# A nanobody against a TusA family sulfurtransferase

A tryptophan stood out in the largely helical site that this nanobody faced on a TusA family sulfurtransferase from the FCB group of bacteria. The site also held a pair of methionines, several charged residues and a loop bearing cysteine and proline. All structures and binding changes described here were computed, and none was checked by experiment.

Target sequence: MEIKMTLDCKGLSCPMPMMKVAKAMKELNVGEVLEMFGTDPGTKTDLPNWCEKTGNQLIECTDLEGGITKMLIQKA

Starting nanobody: EVKLVESGGGLVQPGGSLRLSCAASGSIDSFFLMGWYRQTPGKQRDLVADIYISGRTNYGDSVKGRFTISRDNTKNTVYLQMNSLKPEDTAVYYCYGRDPDFDAYWGQGTQVTVSS

Folding the sequences together gives this model.
């Protein structure tokens, strides 16, 4: 699975990570993957719900060191 | 065309309660995030509360424990129950919403005045 775009949302709080994801996803084609790194715990709730609302696929949510979460979202 | 229409503002005595409503009209899918900001003259708009489509909420520090936000996703409507009102809560209260693209929509504002 090849990553088309990576967003750095570390240190950003709600709603900023979701705003950046929504904007970036407009630039992706169907099947392409967005990678996002963040530290806001609210995003771990918001992003899956956003995917459900928009039809995009949450492929991965992985907790890394330092309170960082990596998320992969595939454009539908 | 999407419009946000506030209602429920007015004059109330300290310690009183008000309930604000904001309904979206027009052709739009559900807002992902809805909420309220308030503004006093000469100051920036401050977050009062917001609520995501999932029900997740955020409150400004000065209103925690006194205000409760809720929403009806089937009507694109957000409510703000304001209890234990203080003179410091006097402001224009603006409804806002963000669609799934996070484009912002704002209401015209409704005046809340807390005074004896």

Numbering ran sequentially along each chain rather than by an antibody scheme. All mutations were in the nanobody, and each candidate was compared with the working design, the best one up to that point.

## Candidate 1: Arg98Ser and Phe102Asp

Arg98Ser and Phe102Asp, both in CDR3, were predicted to be strongly deleterious. Phe102 had rested against target Met18, Met19 and Ala22, while Arg98 only grazed Met19. The mutant could not be placed reliably on the target. A carboxylate probably suited that nonpolar patch poorly, although losing the arginine may also have mattered.

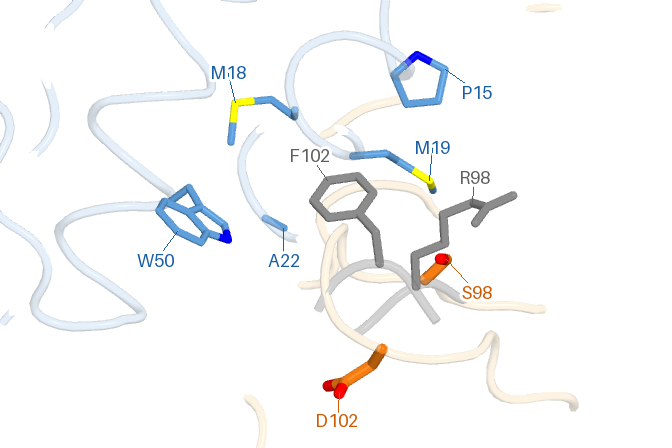
Phe102Asp and Arg98Ser near target Met18, Met19 and Ala22, with old side chains in gray, new ones in orange and target residues in blue. Throughout, dashed lines are the polar contacts of just the one model drawn; the text goes by what most predictions agree on, which may be fewer bonds.

## Candidate 2: Ser30Gly and Leu33Ala

With Ser30Gly and Leu33Ala in CDR1, computed binding went down. Position 30 brushed target Lys53 as either residue, but alanine lost the contact that Leu33 had made with target Pro15. That lost nonpolar contact was the likelier cause, and a new one between nanobody Ile53 and target Asn49 did not compensate.

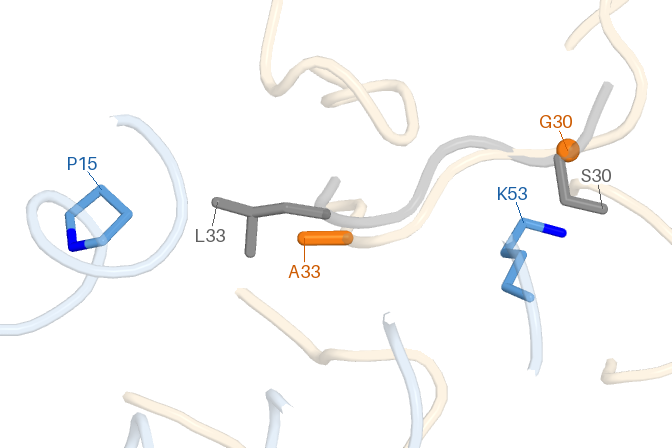
Ser30Gly and Leu33Ala, with target Pro15 and Lys53.

## Candidate 3: Ile53Ser and Phe102Met

Ile53Ser in CDR2 and Phe102Met in CDR3 were expected to enhance affinity, and both entered the working design. Isoleucine had scarcely reached target Lys53, whereas serine lay against it and hydrogen-bonded to target Asn49. Flexible, nonpolar Met102 covered target Met18, Met19 and Ala22 as phenylalanine had. The new hydrogen bond was a plausible source of the gain, though neither mutation was tested alone.

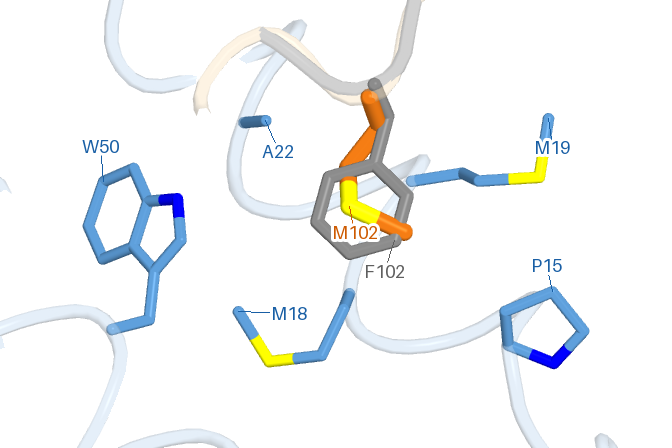
Phe102Met beside target Met18, Met19 and Ala22.

## Candidate 4: Arg56His

Arg56His in CDR2 was predicted to bind far worse. The arginine had stretched across target Gly42 and Thr45 and formed a salt bridge with target Asp46. Histidine, shorter and mostly uncharged, left no dependable model of the complex, suggesting that this version of the nanobody relied on the arginine's contacts.

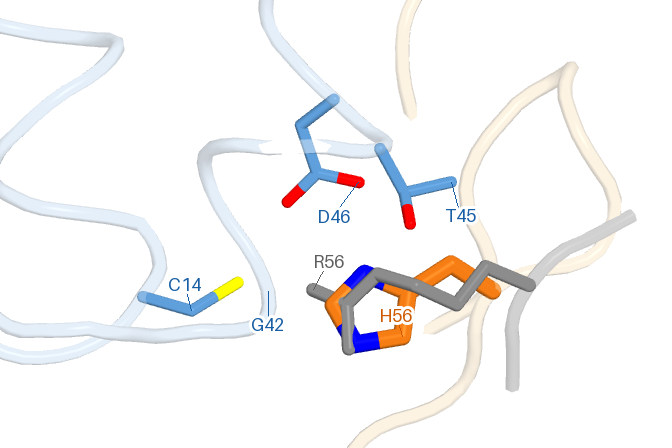
Arg56His with target Cys14, Gly42, Thr45 and Asp46.

## Candidate 5: Asn58Glu

Computed binding went up with Asn58Glu in CDR2, which was carried forward. Asparagine had made no lasting contact, and the longer glutamate just reached target Cys14. Elsewhere, nanobody Asp29 gained a backbone hydrogen bond with target Lys53. So light a touch at the mutated position did not clearly explain the improvement.

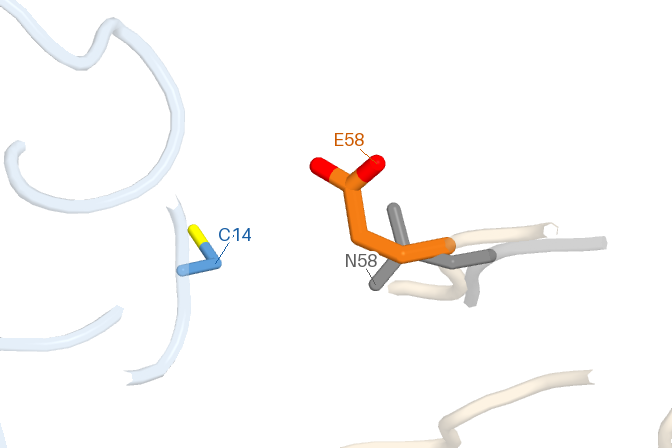
Asn58Glu near target Cys14.

## Candidate 6: Ser53Thr and Ser54Val

The CDR2 pair Ser53Thr and Ser54Val underperformed in silico. Thr53 still met target Lys53 but lost the hydrogen bond to target Asn49, while Val54 lay against Asn49 much as serine had. Branching close to the backbone may have hindered a good fit to this polar surface.

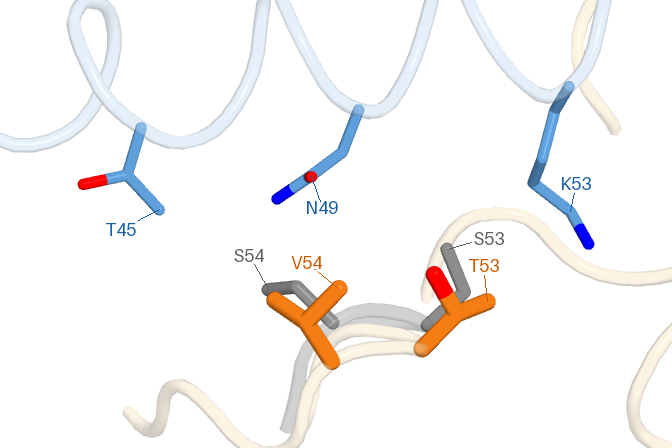
Ser53Thr and Ser54Val, with target Thr45, Asn49 and Lys53.

## Candidate 7: Arg98Tyr and Asp101Ile

Arg98Tyr and Asp101Ile in CDR3 were expected to reduce affinity sharply. In the working design, Arg98 leaned on target Met19 and Asp101 on target Lys26. No trustworthy arrangement emerged for the mutant. Removing a negative charge beside a lysine could have hurt, as could replacing the flexible arginine with a ring.

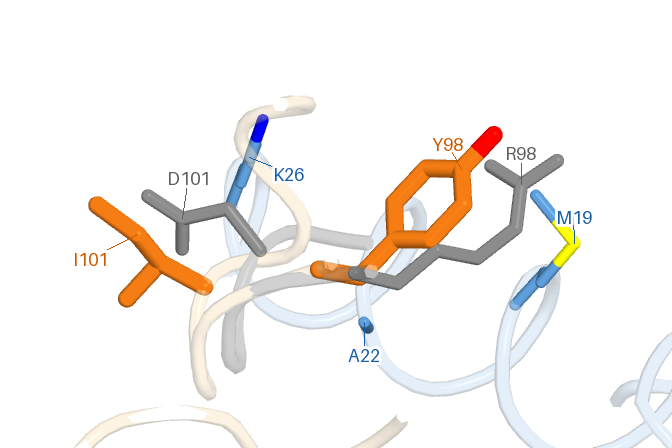
Asp101Ile and Arg98Tyr, with target Met19, Ala22 and Lys26.

## Candidate 8: Ser53Arg and Met102Phe

Together, Ser53Arg and Met102Phe were predicted to be neutral, and neither was kept. Arg53 preserved the hydrogen bond to target Asn49 and added a salt bridge to target Glu52, while Phe102 extended its predecessor's nonpolar contacts to target Pro15. However, nanobody Phe32 left target Asn49, and Arg98 left target Met19. These and other shifts seemed to cancel out.

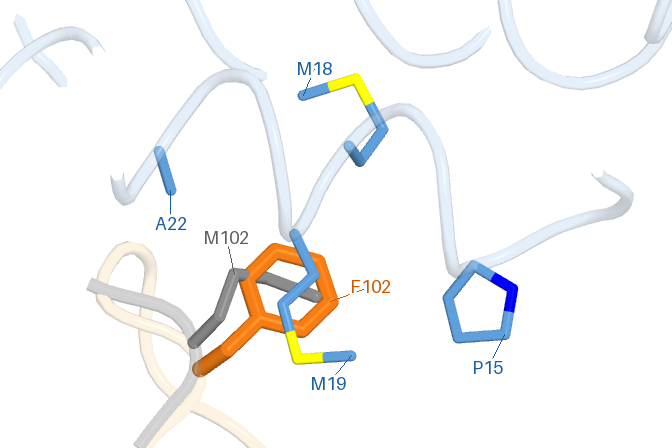
Met102Phe against target Pro15, Met18, Met19 and Ala22.

## Candidate 9: Phe31Val and Ser54Tyr

Computed binding fell steeply with Phe31Val in CDR1 and Ser54Tyr in CDR2. Position 31 stayed marginal, skimming target Lys53. Tyr54 spread from target Asn49 to Thr45 and Asp46, hydrogen-bonding to the aspartate, but nanobody Phe32 lost target Met18, Asp46 and Asn49. The bulky tyrosine may have made its contacts at that phenylalanine's expense.

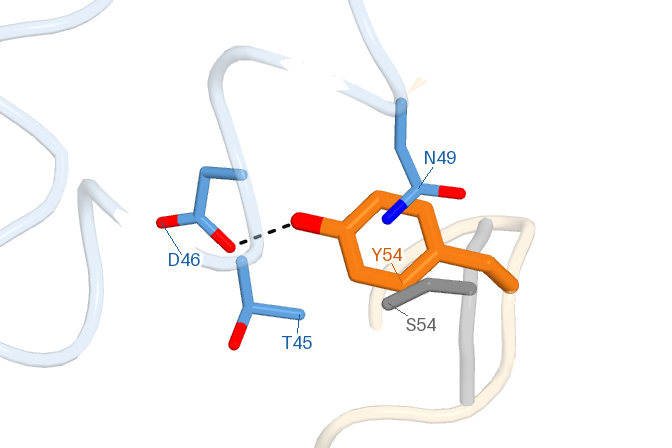
Ser54Tyr with target Thr45, Asp46 and Asn49.

## Candidate 10: Arg56His and Pro100Phe

Arg56His combined with Pro100Phe in CDR3 outperformed the working design in silico, and both were adopted. Phe100 kept proline's backbone hydrogen bond to target Trp50 and added side-chain contacts with Trp50, Lys53 and Thr54. His56 exchanged the salt bridge with target Asp46 for a hydrogen bond and touched target Cys14 and Gly42. Nanobody Ser54 also bonded to Asp46, and Asp101 gained a backbone hydrogen bond with target Lys26.

Histidine had fared badly in candidate 4, so its effect evidently depended on context. The new aromatic contacts, or the Glu58 acquired since then, may have made the arginine dispensable.

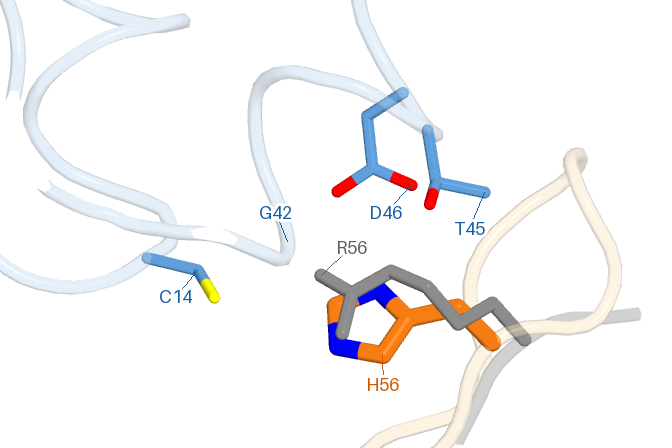
Arg56His among target Cys14, Gly42, Thr45 and Asp46.

## Candidate 11: Asp29Ser

Asp29Ser in CDR1 left computed binding essentially unchanged and was not retained. By then the aspartate only brushed target Lys53, and serine made no persistent contact. The charge apparently contributed little from the rim of the interface.

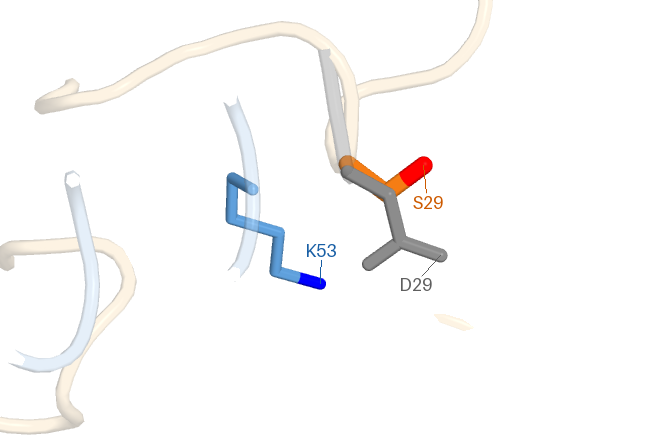
Asp29Ser near target Lys53.

## Candidate 12: Glu58Asp and Phe100Ile

Glu58Asp and Phe100Ile were predicted to be highly deleterious. Glu58 had settled against target Cys14, which the shorter aspartate hardly reached. Ile100 kept the backbone hydrogen bond to target Trp50 and the contact with Thr54, but its side chain lost Trp50 and Lys53. Nanobody Asp101 also lost its backbone bond with target Lys26. Reduced reach at either mutated position could have contributed.

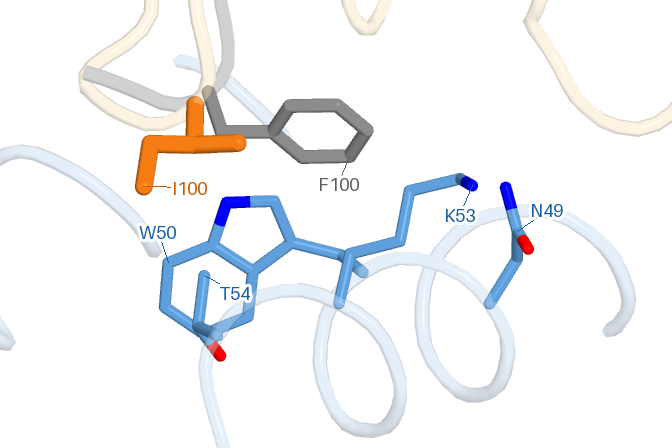
Phe100Ile with target Asn49, Trp50, Lys53 and Thr54.

## Candidate 13: Phe100Val

Phe100Val alone was predicted to bind worse. Like isoleucine, valine retained the backbone bond to target Trp50 and touched Thr54, while giving up side-chain contact with Trp50 and Lys53. The backbone bond between nanobody Asp101 and target Lys26 disappeared again, and gains around target Asn49 and Lys53 did not compensate. This single mutation isolated the value of phenylalanine over valine, probably because a broad ring covered more of the helix.

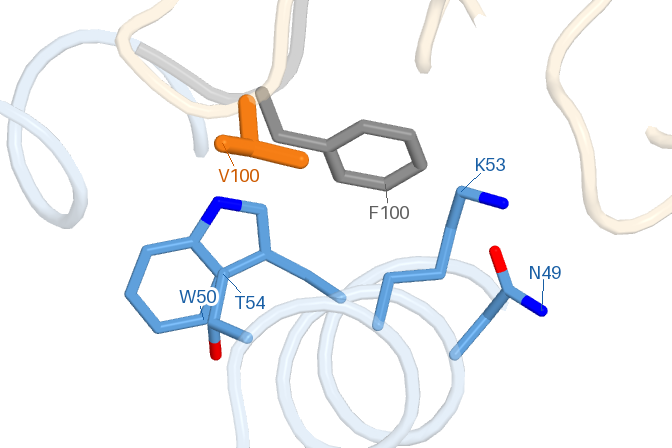
Phe100Val beside target Trp50, Lys53 and Thr54.

## Candidate 14: Tyr52Leu and Phe100Pro

A large loss of affinity was expected from Tyr52Leu in CDR2 together with Phe100Pro. Tyr52 had spanned target Cys14, Pro15 and Asp46, and Phe100 had covered target Trp50, Lys53 and Thr54. Without these rings, the modelled complex was too uncertain to read. The mutant also paired Pro100 with His56, as candidate 4 had, so the drop could not be assigned to the leucine.

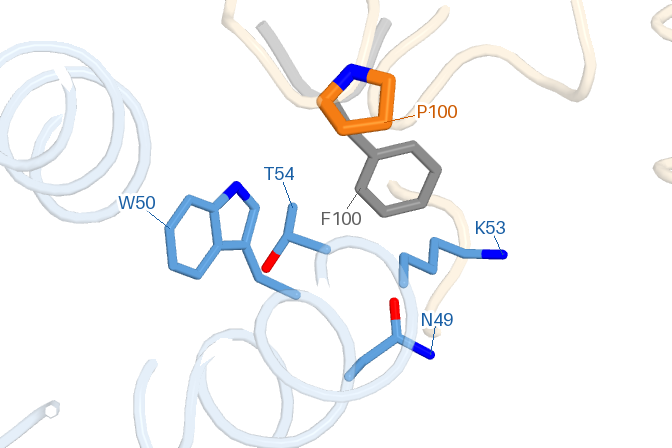
Phe100Pro near target Trp50, Lys53 and Thr54.

## Candidate 15: Ser53Leu and Met102Phe

Computed binding declined with Ser53Leu and Met102Phe. Leucine touched target Lys53 but could not replace serine's hydrogen bond to target Asn49. Phe102 again added target Pro15, while nanobody Arg98 lost target Met19 and Asp101 moved its backbone bond from target Lys26 to Lys23. Phe102 had been tolerated alongside Arg53, which kept the Asn49 bond, so suspicion fell on the leucine, although the working design had since changed.

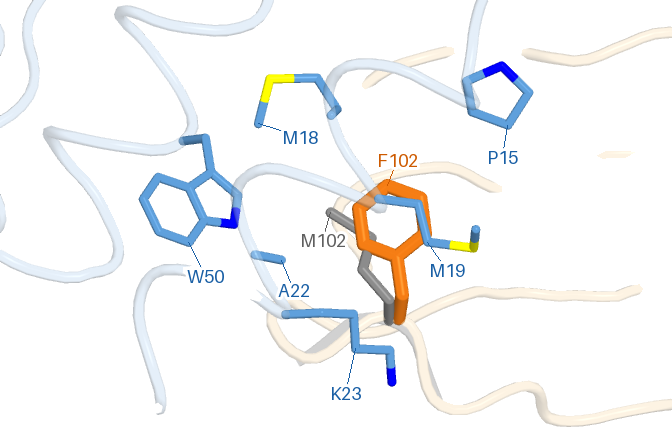
Met102Phe with target Pro15, Met18, Met19, Ala22 and Lys23.

## Candidate 16: His56Asn and Phe100Ile

His56Asn with Phe100Ile underperformed by a wide margin in silico. His56 had touched target Cys14 and Gly42 and bonded to Asp46, while Phe100 lay against target Trp50, Lys53 and Thr54. The mutant had no convincing placement, perhaps because smaller side chains weakened two separate parts of the interface at once.

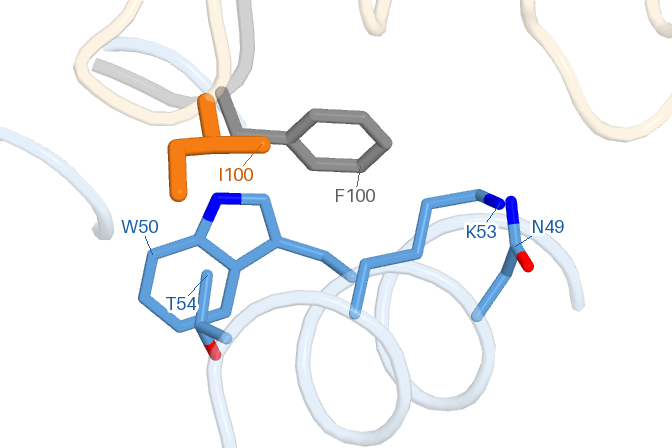
Phe100Ile near target Asn49, Trp50, Lys53 and Thr54.

## Candidate 17: Ser30Gly and Thr57Leu

Ser30Gly in CDR1 and Thr57Leu in CDR2 were predicted to be beneficial, and both joined the working design. Neither position held a steady target contact before or after. Nanobody His56 gained close contact with target Asp46, while the Asp101 side of CDR3 lost its packing against target Lys26 but kept the backbone bond. These shifts did not explain the gain, though altered loop conformation was a possibility.

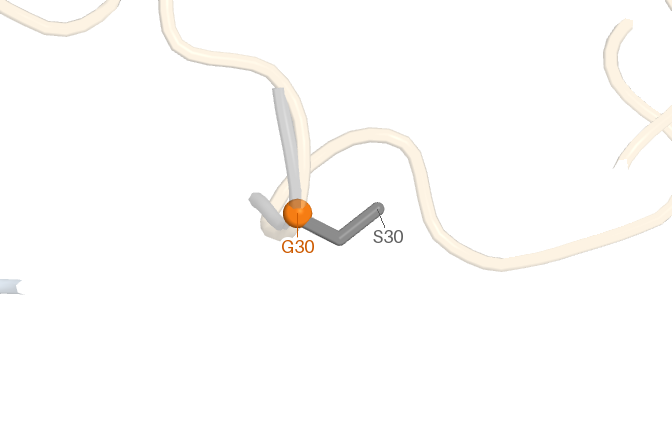
Ser30Gly, with no target residue close enough to be drawn.

## Candidate 18: Ser54Asn and Phe100Tyr

Ser54Asn and Phe100Tyr were predicted to bind much worse. Asn54 kept serine's hydrogen bond to target Asp46 and its contact with Asn49, and bonded to the backbone of target Thr45. Tyr100 reproduced phenylalanine's contacts with target Trp50, Lys53 and Thr54. The contacts therefore offered no explanation, although burying extra polar groups might have been costly.

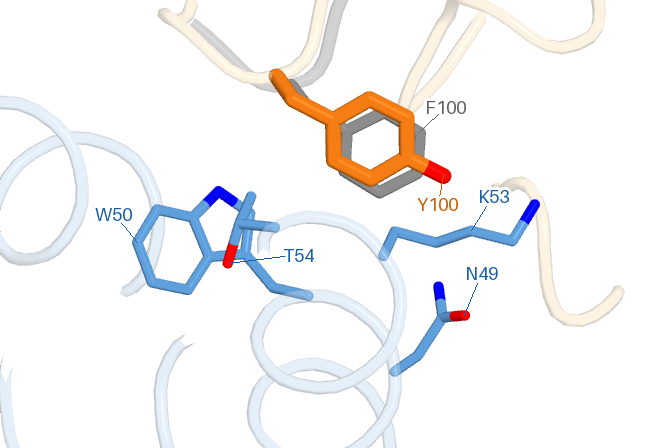
Phe100Tyr with target Trp50, Lys53 and Thr54.

## The resulting design

Candidate 17 was the best overall, carrying Ser30Gly, Ile53Ser, Arg56His, Thr57Leu, Asn58Glu, Pro100Phe and Phe102Met. It was predicted to bind far better than the starting nanobody, and its interface was modelled with confidence.

Final nanobody: EVKLVESGGGLVQPGGSLRLSCAASGSIDGFFLMGWYRQTPGKQRDLVADIYSSGHLEYGDSVKGRFTISRDNTKNTVYLQMNSLKPEDTAVYYCYGRDFDMDAYWGQGTQVTVSS

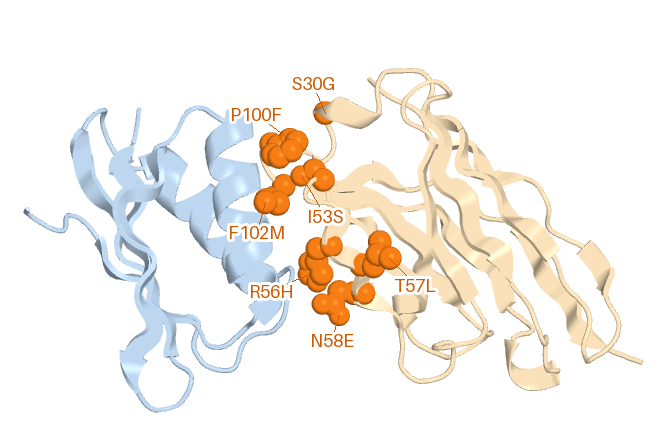
The whole final complex, with the target in pale blue, the nanobody in pale orange and side chains differing from the start as orange spheres.

## What the predictions favored

The predictions favored nonpolar cover for the target's nonpolar patches. Nanobody Phe100 served the region around target Trp50, and methionine or phenylalanine at position 102 suited target Met18, Met19 and Ala22. Nanobody Phe32 bridged target Met18 and Trp50, while Leu33 and Tyr52 met target Pro15.

Along the polar stretch, they favored a hydrogen-bonding partner for target Asn49 at nanobody position 53, a small serine at 54, and a partner for target Asp46 at 56. That partner could be arginine, or histidine in designs that also carried Phe100 and Glu58. Glu58 reached target Cys14, and Arg98 and Asp101 stayed beside target Met19 and Lys26.

The changes to avoid, on these predictions, were smaller aliphatic residues in place of Phe100 and, less certainly because they came in pairs, a charge at 102, a shortened side chain at 33, larger residues at 54, tyrosine at 100 and replacement of Tyr52, Arg98 or Asp101. New contacts were most promising when the existing ones survived alongside them.